# Substitutions in a minibinder against a bacterial RES domain protein

The target was a bacterial RES domain-containing protein: MRLWRLTAWPSKGRAFDGLASARSPGRWNQRGRPTVYAASSVALAVLEIVVQSGSAPLLGYHAYPIDVPDGLIVRFDRTRLSPAWRSVAGRDECRVFGEAWRSEAAHSLGLMVPSAVIPEAYTAGDWCVVLDRTHGRWSEAAIGEPIALDLDQRIVALLGR

The starting binder had 63 residues: MKKLSKKEFEEINKEFLKFFEWYEKNKDKFGKKIRKKLDELREKVLNLSDEVEKEYKKQLKAQ

Co-folded model of the target and the binder:
């Protein structure tokens, strides 16, 4: 499956090392877990960054395509989530689920999860994938060449103000 | 003052990532006492990787 990762880093190595999320956890990882977050589309990836960083103008950002074999990604059962899972407090339950996934003896390279930004993500073609950067099969992911993120200037103006 | 090139910075980050890969592969091979020390070391490596990244970003702004 093709996924997208937006970052200011202009190199594949930095874009996909997962060290930032190990230091400052995302919604689905605990501290100390090198983790790569990717989205089903560039549009969703932009929304995820805007929600997390607020008014970041995304200047100098790149969109990296990454292809992960479908057989290495497991779908998370969203019916296990509480009604408040999208809240700030809901991050704690998501991190517990992410840790449980990583603790399984044969855990997948990726976990497909709903987006906290768009609640109907699984059925609308909008979802996130959480990738375990330390997974033994990481080399089966194919990182493509980055594309400079060139958003419409009206969007850039709204984010930079 | 020692300055890191982009290539050198990326090489240092690869070494940090190799440590986390080694940790995940080997953490369960040890008893509770050694495992606790390995967890403390992992925390120190995380903090070091953060300081190296902060220092590199500071060098870029000074150019």
């Amino acid at each position: 499956m093709r996924l997208w990762r937006l970052t200011a880093w202009p190199s594949k190595g930095r874009a996909f090392d997962g060290l930032a999320s190990a230091r400052s956890p995302g919604r689905w990882n605990q501290r100390g877990r090198p983790t790569v977050y990717a989205a089903s589309s560039v549009a969703l990836a932009v929304l995820e960054i805007v929600v997390q960083s607020g008014s970041a103008p995304l200047l100098g950002y790149h969109a990296y395509p990454i292809d992960v074999p479908d057989g290495l990604i497991v779908r998370f059962d969203r019916t296990r989530l509480s009604p408040a899972w999208r809240s700030v407090a809901g991050r704690d339950e998501c991190r517990v689920f992410g840790e449980a996934w990583r603790s399984e003896a044969a855990h997948s390279l990726g976990l497909m999860v709903p987006s906290a930004v768009i609640p109907e993500a699984y059925t609308a073609g909008d979802w996130c994938v959480v990738l375990d950067r330390t997974h033994g099969r990481w080399s089966e992911a194919a990182i493509g060449e980055p594309i400079a993120l060139d958003l419409d200037q009206r969007i850039v103006a709204l984010l930079g103000r | 003052m020692k300055k890191l090139s982009k290539k050198e910075f990326e090489e240092i980050n690869k070494e940090f990532l190799k440590f986390f890969e080694w940790y995940e592969k080997n953490k369960d091979k040890f008893g509770k006492k050694i495992r606790k020390k390995l967890d403390e070391l992992r925390e120190k490596v995380l903090n070091l990787s953060d300081e190296v990244e902060k220092e590199y970003k500071k060098q870029l702004k000074a150019q």

The target's site combined helical residues (Arg14, Asp17, Leu19, Ala22, Arg23) with loop residues (Trp9, Pro10, Arg31, Gly32, Arg33, Pro34, Arg133, Thr134), and two binder helices lay across it. All structures and outcomes here were computed, with no binding experiment behind them. Each variant was built from and compared with the reference, the best design up to that point.

## K6R + F20L + E24Q + L46F

Binder Lys6 grazed target Pro10, Phe20 rested on target Leu19 and Pro34, Glu24 paired with target Arg33, and Leu46 lay against target Ala22, Arg23, Arg31 and Gly32. Introducing these substitutions greatly decreased predicted affinity. No reliable complex emerged, and no single change could be blamed.

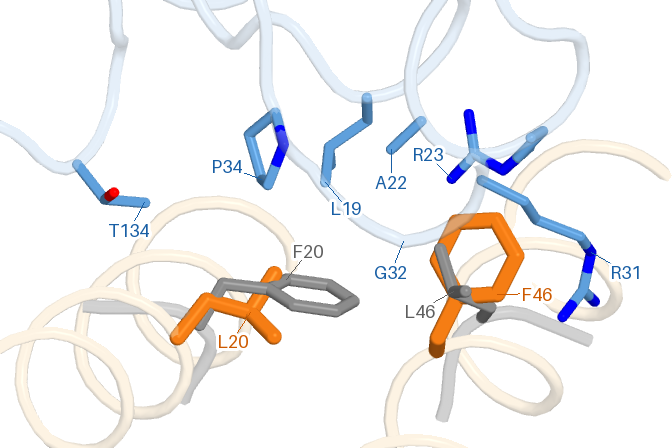
L46F and F20L near target Leu19, Arg23, Arg31 and Pro34, with old side chains gray, new ones orange and target residues blue. Throughout, dashed lines are the polar contacts of just the one model drawn; the text counts only contacts that most of the models share.

## K6R + F16I

Binder Lys6 and Phe16 only brushed target Pro10 and Leu19, respectively. Under this pair, the modelled interface became stronger, and the variant became the reference. Arg6 and Ile16 both settled against those partners. Closer packing may have outweighed contacts lost at binder Phe9 and Asn13.

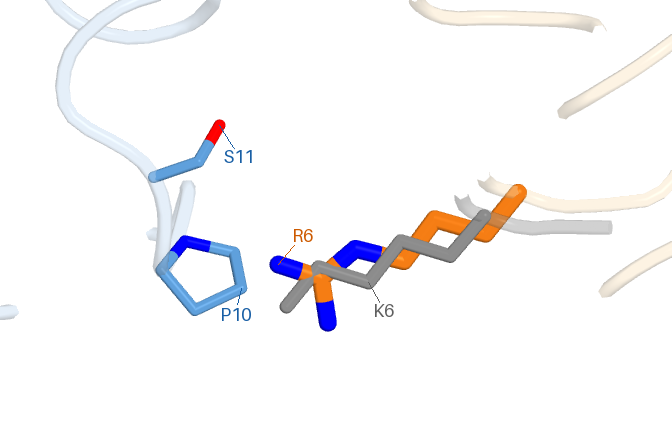
K6R beside target Pro10 and Ser11.

## L46V

Binder Leu46 touched target Ala22, Arg23, Arg31 and Gly32. For this variant, predicted binding improved, and it became the reference. Val46 kept only the Arg31 contact, so the contacts did not explain the gain. Perhaps a smaller side chain let the helix sit more comfortably.

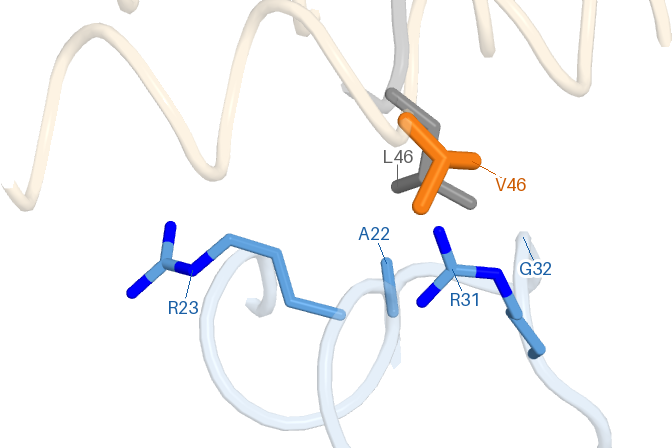
L46V among target Ala22, Arg23, Arg31 and Gly32.

## L17F + R42G + S49T + E53L

Binder Leu17 met target Asp17, Pro34 and Arg133, and Arg42 sat near the like-charged target Arg33. Binder Ser49 hydrogen-bonded to target Arg23, while Glu53 bridged target Arg14 and Arg23. The substitutions rendered the binder far less potent in the prediction, with no dependable placement. Lost salt bridges or a helix loosened by glycine could have contributed.

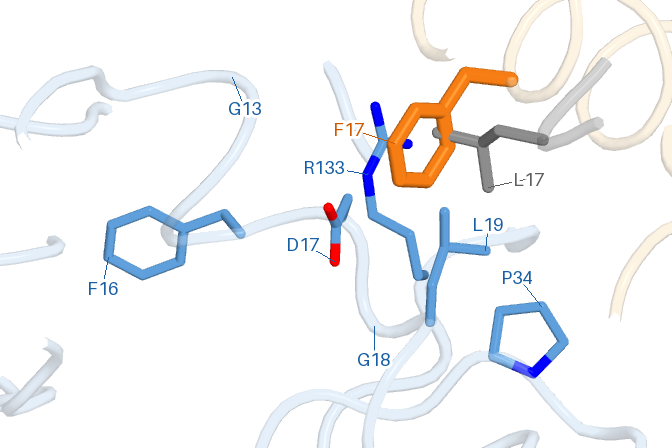
L17F near target Asp17, Leu19, Pro34 and Arg133.

## F20Q + E24A + N47E + D50W

Binder Phe20 covered target Leu19, Gly32 and Pro34. Binder Glu24, Asn47 and Asp50 engaged target Arg33, Arg31 and Arg23, respectively. Introducing this set sharply decreased computed affinity. The binder shifted: Gln20 bonded to the backbone of target Asp17, Ala24 kept only target Thr134, Glu47 found no lasting partner, and Trp50 spread over target Ala22, Arg23 and Arg31. These contacts apparently could not replace the lost packing around target Leu19 and the Arg33 salt bridge.

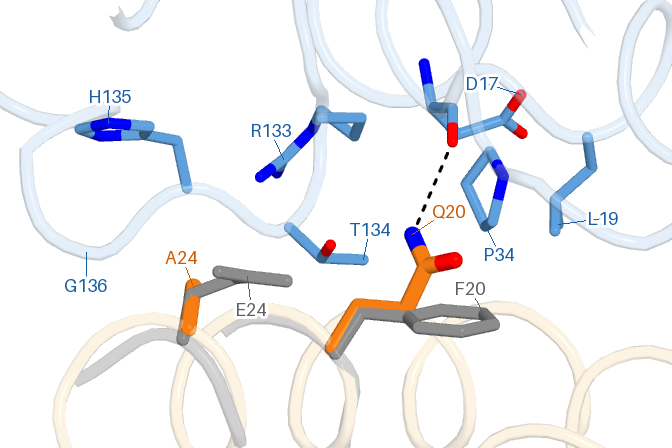
F20Q and E24A near target Asp17, Leu19, Pro34 and Thr134, with the old binder laid onto the new pose.

## N47D + E53Q

Binder Asn47 hydrogen-bonded to target Arg31, and Glu53 paired with target Arg14 and Arg23. Under these substitutions, the predicted interface became much weaker, and the binder's position was uncertain. Glutamine has glutamate's size without its charge, so the loss of ion pairing was a plausible cause.

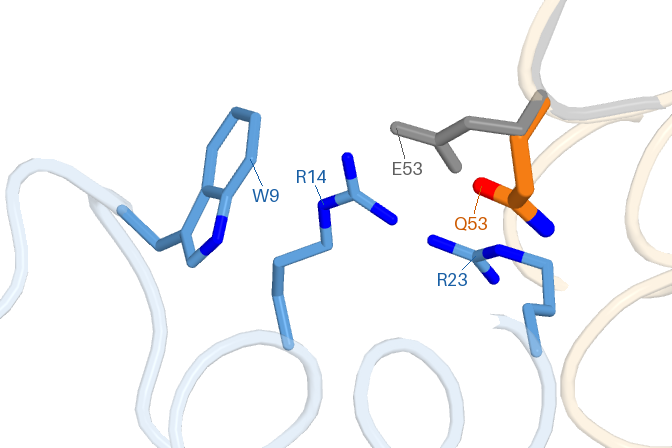
E53Q near target Trp9, Arg14 and Arg23, with the variant laid onto the reference pose.

## I16Y + E53K

Binder Ile16 leaned on target Leu19, and Glu53 held target Arg14 and Arg23. For this variant, modelled binding deteriorated severely. The binder adopted a different pose, with Tyr16 skimming target Ala89 and Lys53 lacking a stable partner. A positive charge facing arginines probably disfavored the original arrangement, though the tyrosine may have contributed.

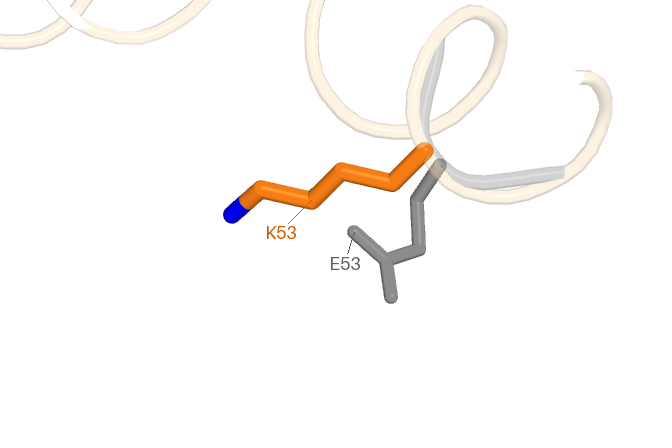
E53K with the old binder laid onto the new pose and no target residue near enough to draw.

## F20M + E24N + E43Y + V46Q

Binder Phe20 lay over target Leu19, Gly32 and Pro34, Glu24 paired with target Arg33, and Glu43 and Val46 met target Arg31. This set rendered the binder far less potent by prediction and left no credible complex. Removing acids from an arginine-rich site was one likely cost.

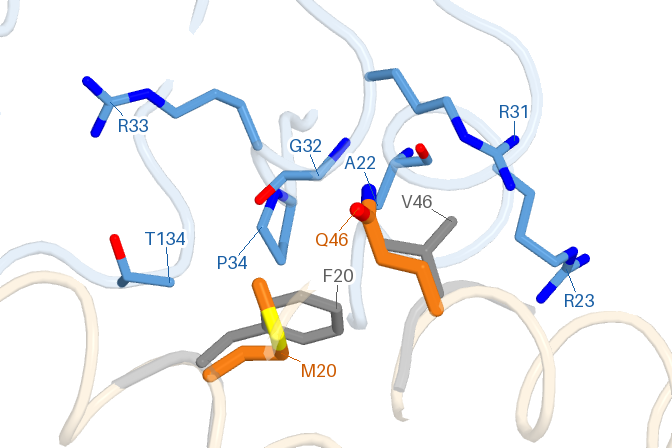
F20M and V46Q near target Arg23, Arg31, Gly32 and Pro34, with the variant laid onto the reference pose.

## F20Y + V46Y

Binder Phe20 contacted target Leu19, Gly32 and Pro34, and Val46 contacted target Arg31. Introducing the tyrosines greatly decreased predicted affinity, and the binder could not be placed reliably. The hydroxyl at 20 or the bulk at 46 may have been hard to accommodate.

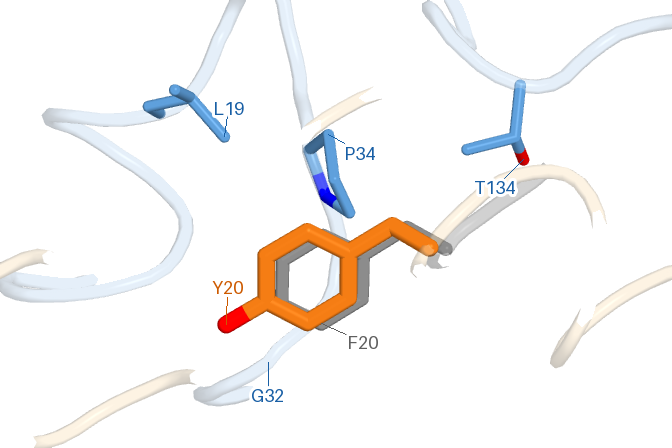
F20Y beside target Leu19, Gly32, Pro34 and Thr134.

## L17E + R42H

Binder Leu17 sat against target Asp17, Pro34 and Arg133, with binder Arg42 near target Arg33. Under this pair, the computed interface became much weaker, with no trustworthy pose. Glu17 would have traded nonpolar packing for a negative charge beside the target's aspartate, a possible source of repulsion.

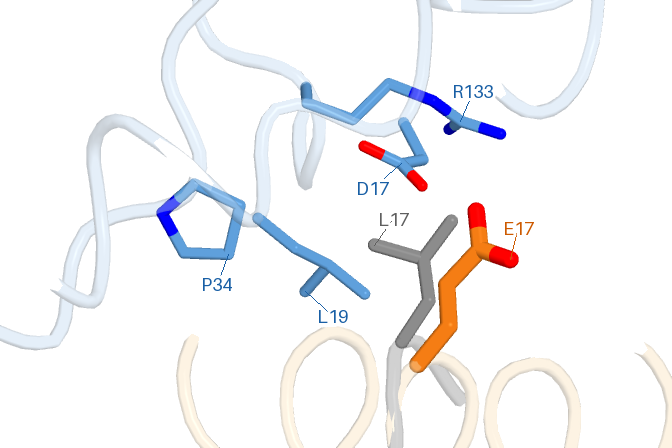
L17E near target Asp17, Leu19, Pro34 and Arg133, with the variant laid onto the reference pose.

## F20Q + S49Y

Binder Phe20 covered the target's Leu19 and Pro34 patch, and Ser49 bonded to target Arg23. For this variant, predicted binding deteriorated sharply and docking was unresolved. Glutamine probably suited the nonpolar patch poorly, and tyrosine may have crowded the arginine.

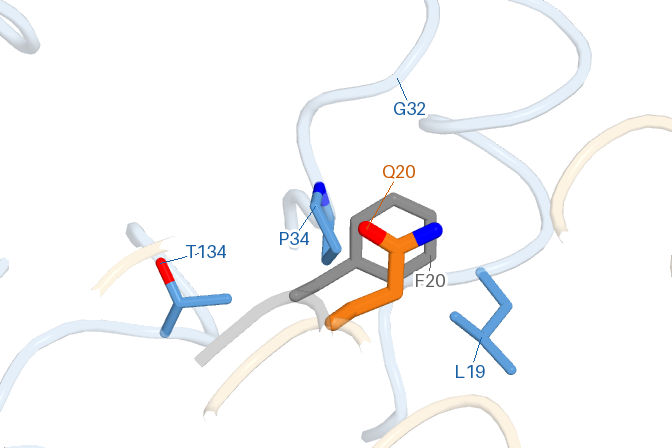
F20Q beside target Leu19, Gly32, Pro34 and Thr134.

## N47D

Binder Asn47 made a hydrogen bond to target Arg31. N47D rendered the binder neither more nor less potent in the prediction, so the reference stayed. Asp47 formed a salt bridge with the same arginine, apparently an even trade. This pointed to E53Q as the likelier liability in N47D + E53Q.

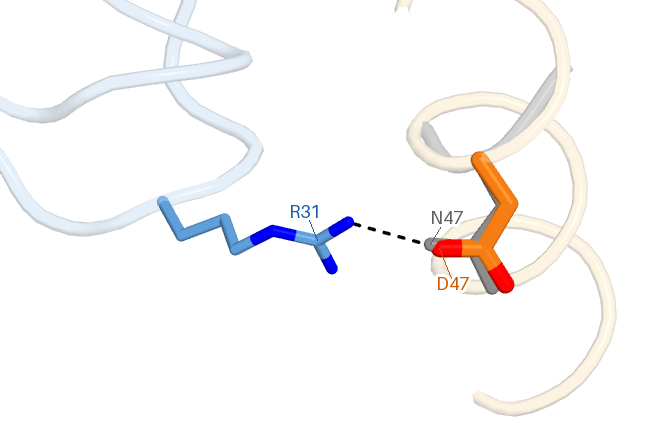
N47D beside target Arg31.

## F9R + E24I + S49T + E53N

Binder Phe9 rested on target Arg14, Glu24 paired with target Arg33, Ser49 bonded to target Arg23, and Glu53 bridged Arg14 and Arg23. Introducing these substitutions greatly decreased modelled affinity, leaving no convincing complex. Adding an arginine while removing acids probably spoiled the charge match.

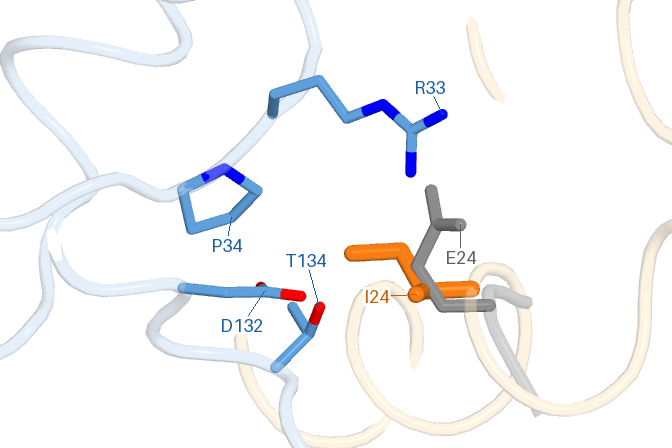
E24I near target Arg33, Pro34 and Thr134, with the variant laid onto the reference pose.

## I16M + F20I + K27Y + E43V

Binder Ile16 and Phe20 shared target Leu19, Lys27 lay near the like-charged target Arg33, and Glu43 paired with target Arg31. Under this set, the predicted interface became far weaker and the pose was undefined. Any relief of repulsion at 27 was presumably outweighed by altered packing or the missing salt bridge.

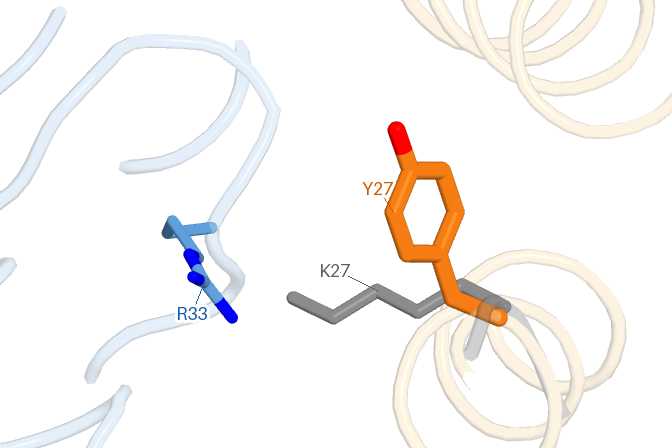
K27Y near target Arg33, with the variant laid onto the reference pose.

## I16W + E21Q

Binder Ile16 touched target Leu19, while Glu21 paired with target Arg133 and touched Thr134. For this variant, computed binding deteriorated. Trp16 still reached Leu19, and Gln21 kept Thr134 but lost the salt bridge. Binder Ser49 also let go of target Arg23, although Asp50 gained an ion pair there. The bulky tryptophan may have nudged the helices, but its effect was not isolated.

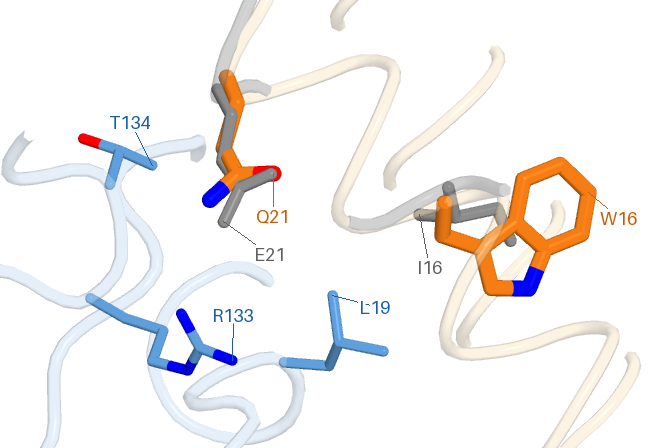
E21Q and I16W near target Leu19, Arg133 and Thr134.

## E21I + D28N + R42H + N47D

Binder Glu21 engaged target Arg133 and Thr134, and Asp28 had no regular partner. Binder Arg42 sat near target Arg33, and Asn47 bonded to target Arg31. These substitutions rendered the binder more potent by prediction, giving a new reference.

Ile21 kept the Thr134 contact without the salt bridge, Asn28 remained unengaged, and Asp47 paired with Arg31. His42 nestled against target Gly32 and hydrogen-bonded to its backbone. That fit, with less charge repulsion, may have helped, though no single change could be credited. The result also cast more suspicion on L17E in L17E + R42H.

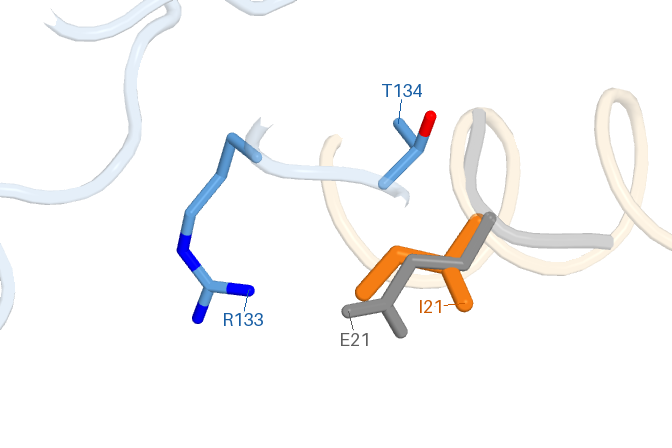
E21I beside target Arg133 and Thr134.

## N13S + V46D

Binder Asn13 lay against target Leu19, and Val46 against target Arg31 and Gly32. Introducing this pair greatly decreased predicted affinity. Ser13 only grazed target Arg14 and Leu19. Asp46 gained a salt bridge to Arg31, but binder Glu53 lost its own to target Arg14. The new ion pair apparently could not repay those losses and the thinner packing.

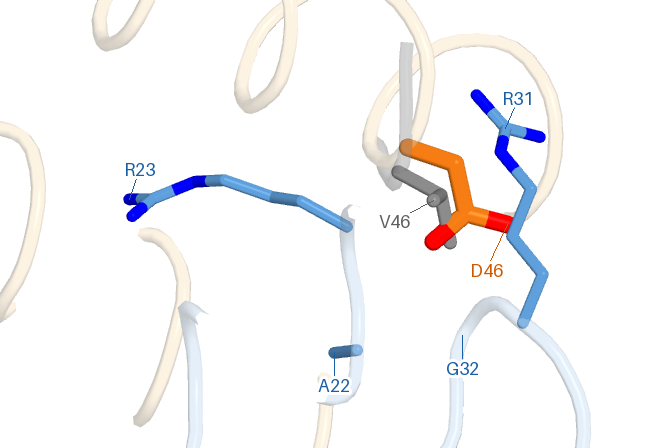
V46D among target Ala22, Arg23, Arg31 and Gly32.

## The final design and what the target favors

The best design carried K6R + F16I + E21I + D28N + R42H + L46V + N47D. It was predicted to bind far better than the start, through a confidently modelled interface.

Its sequence was: MKKLSRKEFEEINKEILKFFIWYEKNKNKFGKKIRKKLDELHEKVVDLSDEVEKEYKKQLKAQ

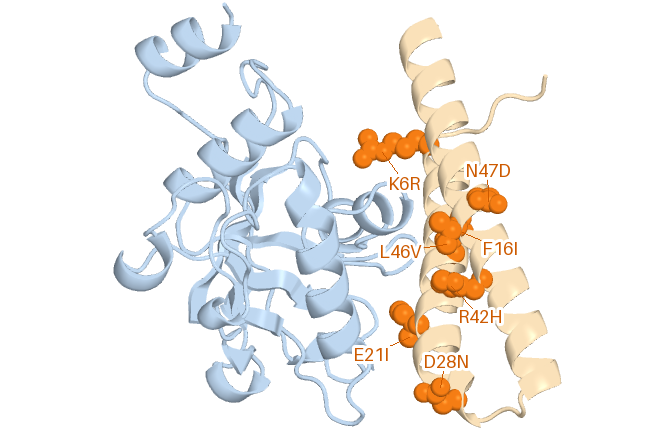
The final complex, with the target pale blue, the binder pale orange and side chains that differ from the start as orange spheres.

The predictions favored nonpolar packing around target Leu19 and Pro34, supplied by binder Ile16, Leu17 and Phe20 with Asn13 alongside. They also favored acids facing the target's arginines: binder Glu53 at Arg14 and Arg23, Glu24 at Arg33, and Glu43 at Arg31. Binder Ser49 and Asp50 added contacts with target Arg23. Compact, nonpolar valine suited binder position 46, histidine at 42 fitted against target Gly32, and either asparagine or aspartate served at 47. The salt bridge from position 21 was dispensable, at least in the final combination.

The changes to avoid were replacing binder Phe20, removing the acid at 24 or 53, and putting a bulky or charged side chain at 46. Each came with a large predicted loss, but always alongside other substitutions, so these cautions remain inferences.